# An antibody Fv against desulfoferrodoxin

A proline set among histidines marks this site on desulfoferrodoxin from Methanomicrobiaceae. Its loop continues into a pair of glutamates, and a second acidic loop lies alongside, so a binder meets rings, exposed backbone and negative charge in one patch.

Target sequence: MTGMPVLYKCDKCGKVIMITSSGEGKLVCCDQDMRLLEAKTADFKNEKHVPIIEKSAGGIKVTVGSIIHPMTEEHHIEWIAVVDGDKFMAKCLKPGDEPVAEFPISNTNVKAFEYCNIHEFWSNGK

Starting Fv: VH: EVQLVQSGAEVKKPGSSVKVSCKASGGTADQYTVSWVRQAPGQGLEWMGVIIPSWDETNYAQKFQGRVTITADESTSTAYMELSSLRSEDTAVYYCARVDTYFKVRKKSIYWGQGTLVTVSS VL: NFMLTQPHSVSESPGKTVTISCTRSSGSIGRTRFQWYQQRPGSAPTTVIYDYNKRPSGVPDRFSGSIDSSSNSASLTISGLKTEDEADYYCQSVDKSKMIAVFGGGTKLTVL

Backbone model:
């Protein structure tokens, strides 16, 4: 797995999965096809979701987003991830956590992603 | 330590609108939400909607979609709920409820306003 | 959407223990956090439990909350019952896929 994470969602139960190795066949959950998620980027009106990368003492700090995203039970970021070459790193979040993740990498020009329980999958477009 | 103070009771005619305010005093939360919940005489609590003021994001119960508008003014720490096309069954006590989130200590606090009686009669 | 079902009323004597249940109709009880609110007659609700089992400052430790996966329910337990505990009690959770709050129908607690 390199580059963009491939995600599918069940619209009935909300389950999200990531494809780590490609294969044939149809993904079914709750008796219906799972929906391929497309990452949204800064080109959309909801750019508040776009992950912002800053250098930090321990590597990089990724914040969601230009105005701090809600972290309520009703509306929150579930995880933040980065892809740096062949490496995929993620931090899982829950309601009440700050929508921030630090990663031990020196490159600030990496792909960053986040998943919101309401507005789904977002990327910084790199 | 946050106190929510709501506007006073109102008597309204059918077909009109009402706007209830909910002003917060104090508080240093990193983020907060304000929900509106009503209670008809002798009935339980009924959720109407929520606002996340930092994002100006709202969501409403389907029953009230199209009739309710929830807004907030962060500069005055005040949230508002407006309900239009009032009917006699809209007679209820209207409460605001605020959830404050504190990231550093991973704490949240839930506060309730005192309630605002809205009576709809001809 | 899911529903939260509470008994209409419960009663118990002073000094005893009562448990009020809140059953979730679909989806796991542990998917979203639960709150419990107390409403005395003529008063606004107040929060007695949040996030399943946490007490706000000022709430006595005789109030406790729990969940049970086998019955798919949350419970509010009040030990050492006092006459001042006589109130209506509401459970509340969130349907996070739809950004809506869900309330139980309420339980009237009588302290005999």

Numbering is sequential along each chain. Binder residues are labelled heavy or light, and unlabelled ones, such as that proline, P70, belong to the target. Every effect comes from comparing predicted complexes, so structures and outcomes alike are computed rather than measured.

## Round 1: light S97N

Light S97N, in CDR-L3, is predicted to bind more tightly than the start and becomes the running best. The serine only grazes target I118, whereas the asparagine hydrogen-bonds to the backbone of C13. The longer amide probably reaches a polar partner that the short hydroxyl cannot.

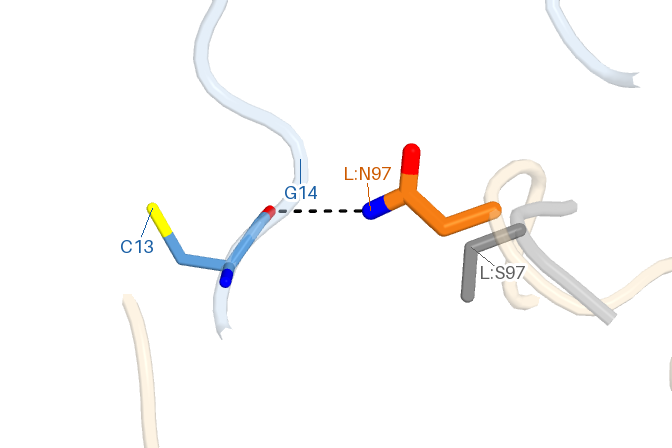
Light S97N near target C13 and G14, with the old side chain in gray, the new one in orange and target residues in blue. Only one of the repeated predictions is pictured each time, with dashes for its possible hydrogen bonds; the description keeps to bonds found in a majority of the models.

## Round 2: light M99P

Light M99P, also in CDR-L3, underperforms the running best by a wide margin in silico. Both side chains rest against target E74 and I118, but with proline, heavy T33 leaves T72 and heavy I52 leaves H75. Proline's constrained backbone may reshape the loop and shift how the Fv sits. Methionine stays.

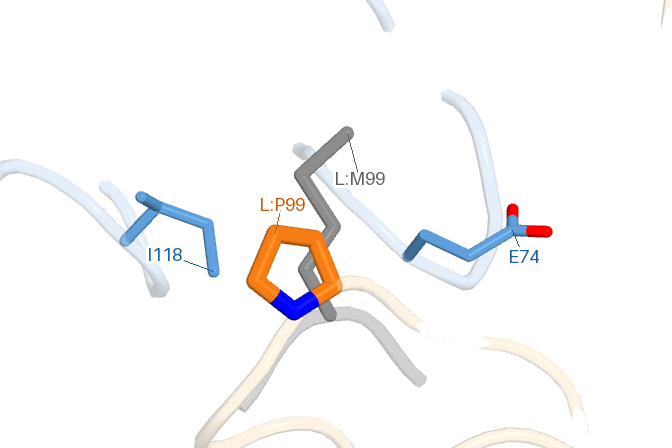
Light M99P beside target E74 and I118.

## Round 3: heavy F103I

Heavy F103I, in CDR-H3, is predicted to bind more weakly and is dropped. Phenylalanine spans target M71 and the stretch G96, D97, E98 and P99, while isoleucine touches only E98. A broad, flat ring seems able to bridge the two loops as a smaller, branched side chain cannot.

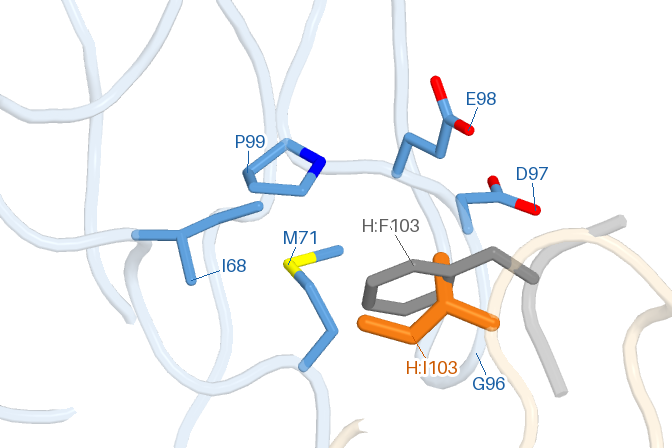
Heavy F103I with target M71 and G96 to P99.

## Round 4: heavy Q31W

With heavy Q31W, in CDR-H1, the Fv is predicted to bind much more weakly. Glutamine lies against target P70 and hydrogen-bonds to the backbone on either side, at H69 and M71. Tryptophan keeps only the proline contact, suggesting that bulk cannot replace an amide that both donates and accepts hydrogen bonds. Glutamine is retained.

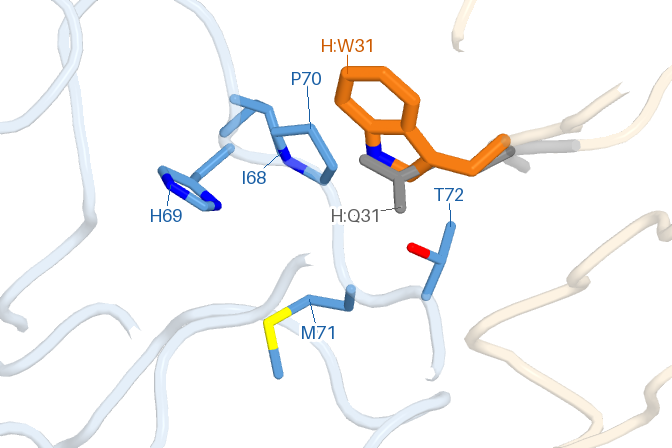
Heavy Q31W facing target H69, P70 and M71.

## Round 5: heavy Q31L

Heavy Q31L underperforms in silico and is set aside. Leucine touches target P70 and M71, but its side chain cannot make either hydrogen bond. That shared loss likely explains why both replacements trail glutamine, with the smaller leucine perhaps easier to accommodate than tryptophan.

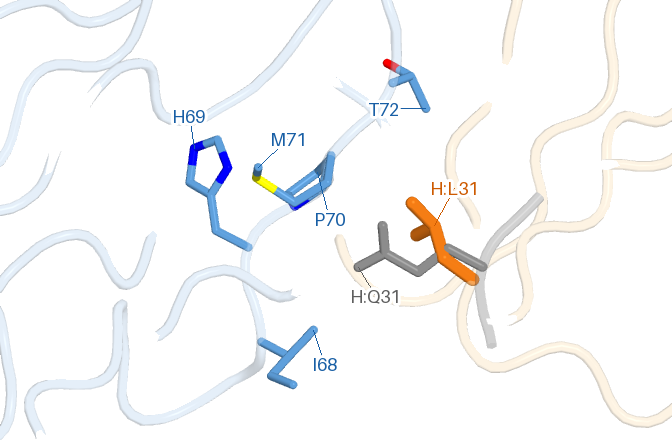
Heavy Q31L along the target loop from I68 to T72.

## Round 6: heavy F103Y

The heavy F103Y variant is predicted to bind more weakly, so phenylalanine remains. Tyrosine still covers target G96, D97 and E98 but loses M71 and P99, as isoleucine does. Aromaticity alone appears insufficient, and the added hydroxyl may keep the ring from settling against those two nonpolar residues.

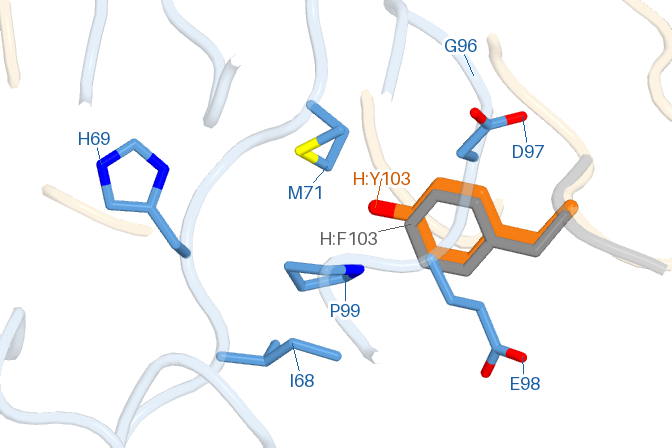
Heavy F103Y near target M71 and G96 to P99.

## Round 7: heavy E57Y

Heavy E57Y, in CDR-H2, underperforms severely in silico and is discarded. Glutamate leans on target H75 and hydrogen-bonds to it, a natural pairing of carboxylate and imidazole. The tyrosine variant cannot be placed reliably on the target, so loss of that pairing is only a possible cause.

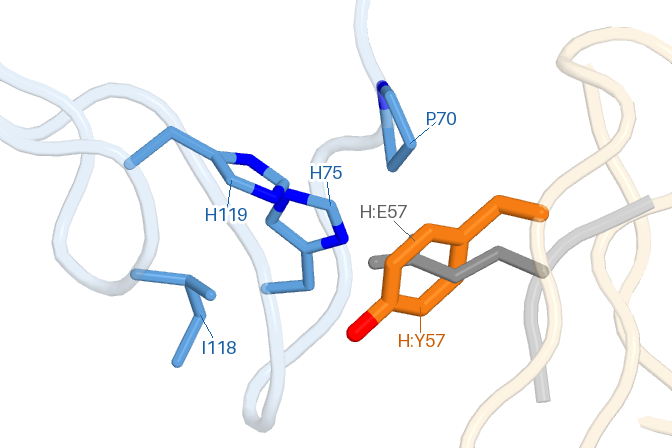
Heavy E57Y with target P70, H75, I118 and H119.

## Round 8: light V94H

Light V94H, in CDR-L3, outperforms the running best in silico and is carried forward. Histidine preserves valine's packing against target E73 and E74 and adds a hydrogen bond to E74. A donor plausibly suits this acidic pair better than plain hydrocarbon does.

The neighbours adjust too. Light N97 moves its hydrogen bond from the backbone of C13 to that of N117, and light K96 gives up a salt bridge with E78.

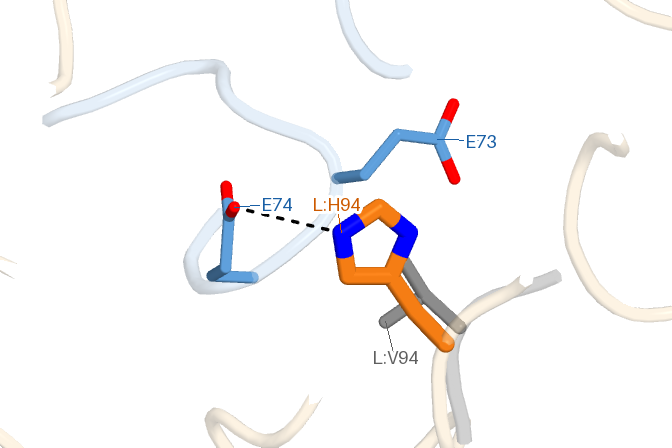
Light V94H beside target E73 and E74.

## Round 9: light R31G

Light R31G, in CDR-L1, leaves predicted binding about the same and is not adopted. Arginine hydrogen-bonds to the backbone of target C13, while glycine makes no lasting contact. The bond seems to add little, perhaps because ordering a long, flexible side chain offsets the gain.

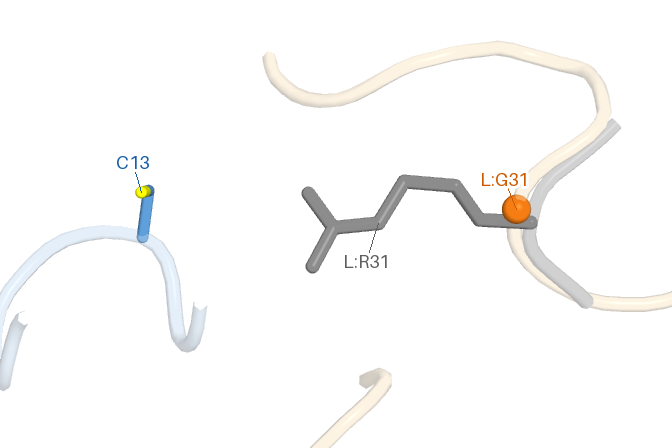
Light R31G near target C13.

## Round 10: heavy T101Y

Heavy T101Y, in CDR-H3, is predicted to bind more tightly and joins the running best. Threonine meets only target G96. Tyrosine holds that contact, extends over T72 and hydrogen-bonds to the backbone of E73, while heavy W55 picks up E47. The gain probably reflects a side chain long enough to link both loops, with a ring for packing and a hydroxyl for bonding.

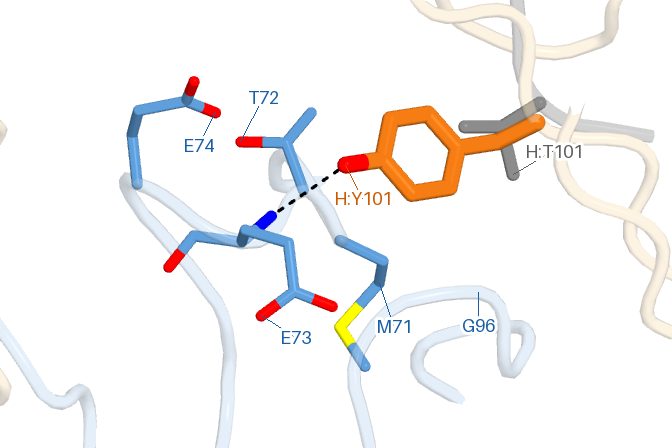
Heavy T101Y with target T72, E73 and G96.

## Round 11: light F34V

Light F34V, in CDR-L1, performs on a par with the running best in silico, and phenylalanine is kept. Neither side chain engages the target consistently. Heavy W55 loses E47 and light R33 stops packing against P95, which suggests that those contacts are minor.

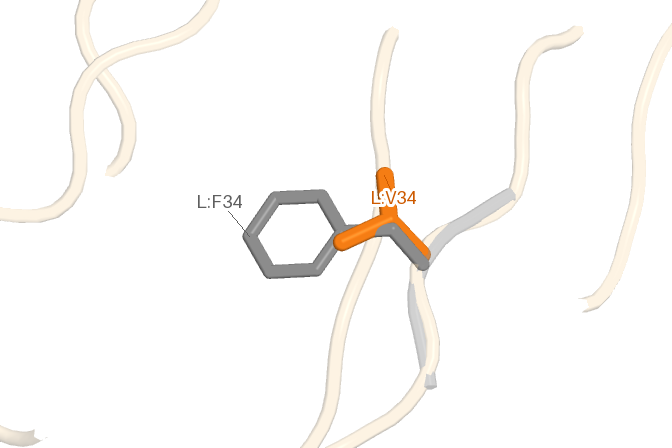
Light F34V, with no target residue close enough to be drawn.

## Round 12: heavy W55M

Heavy W55M, in CDR-H2, is predicted to bind more weakly and is passed over. Tryptophan covers target E47, K48, H49, H69, P70 and H75 and hydrogen-bonds to the backbone of I68. Methionine reaches only P70 and H75. This histidine-rich surface appears to favor the indole's breadth and NH donor over hydrophobicity alone.

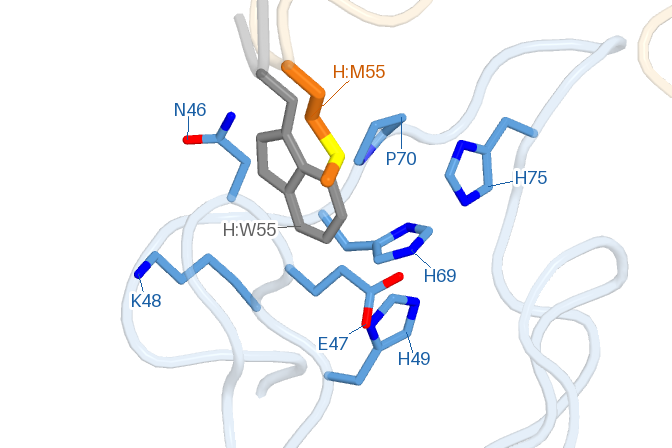
Heavy W55M among target E47, K48, H49, H69, P70 and H75.

## Round 13: heavy V50A

The CDR-H2 mutation heavy V50A underperforms greatly in silico, so valine stays. Valine sits against target E74, with which alanine has no stable contact, although heavy T33 now touches it. Light N97 also loses its bond to N117. These changes hardly explain so large a drop, and valine may additionally support the surrounding binder loops.

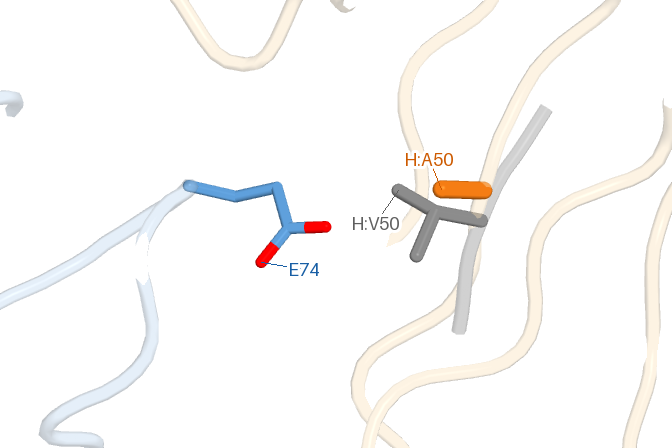
Heavy V50A beside target E74.

## Round 14: heavy W55Q

With heavy W55Q, the Fv is predicted to bind more weakly, and tryptophan is retained. Glutamine hydrogen-bonds to target K48 and touches P70, but forfeits the histidine contacts and the bond to I68. Since polar and nonpolar replacements both fall short, the large ring is probably what matters.

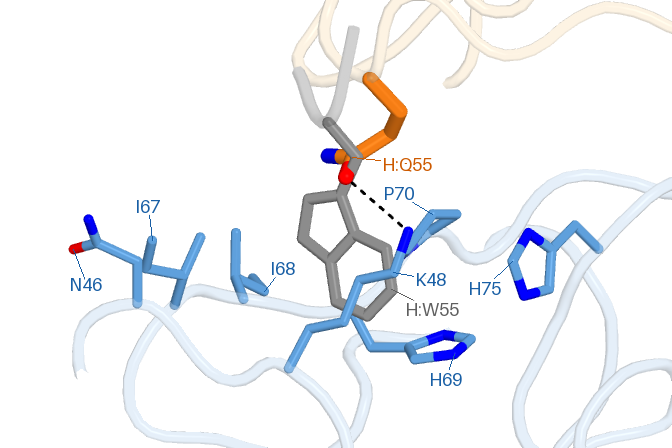
Heavy W55Q with target K48, I68, H69, P70 and H75.

## What the target asks of a binder

The best design of the series carries light S97N, light V94H and heavy T101Y. It is predicted to bind much more tightly than the start, with a confidently modelled interface.

Final Fv: VH: EVQLVQSGAEVKKPGSSVKVSCKASGGTADQYTVSWVRQAPGQGLEWMGVIIPSWDETNYAQKFQGRVTITADESTSTAYMELSSLRSEDTAVYYCARVDYYFKVRKKSIYWGQGTLVTVSS VL: NFMLTQPHSVSESPGKTVTISCTRSSGSIGRTRFQWYQQRPGSAPTTVIYDYNKRPSGVPDRFSGSIDSSSNSASLTISGLKTEDEADYYCQSHDKNKMIAVFGGGTKLTVL

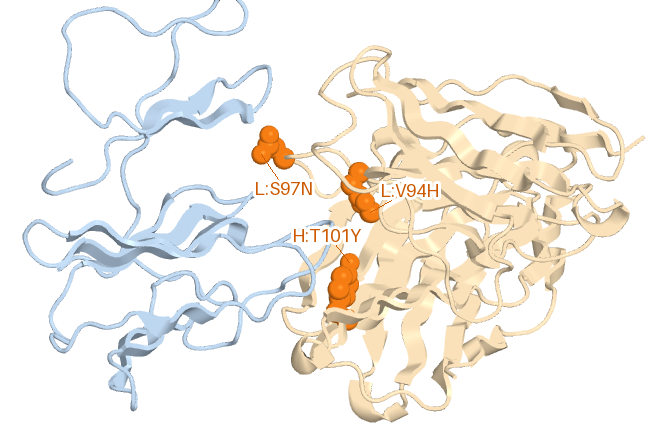
The final complex, with the target in pale blue, the binder in pale orange and side chains that differ from the start as orange spheres.

The predictions favor aromatic rings matched to their patches: tryptophan at heavy 55 against P70 and the histidines, phenylalanine at heavy 103 across M71 and G96 to P99, and tyrosine at heavy 101 between T72 and G96.

They also favor well-placed polar groups: amides at heavy 31 and light 97 for exposed target backbone, glutamate at heavy 57 for H75, and histidine at light 94 for E74. Modelled salt bridges join light R33 and heavy K108 to E73, and heavy R106 to D97, though no round tests them.

Light 31 and light 34 tolerate the smaller residues tried. The predictions disfavor shrinking heavy W55, replacing heavy F103 with isoleucine or tyrosine, and putting leucine at heavy 31. They weigh most heavily against tryptophan at heavy 31, alanine at heavy 50, tyrosine at heavy 57 and proline at light 99.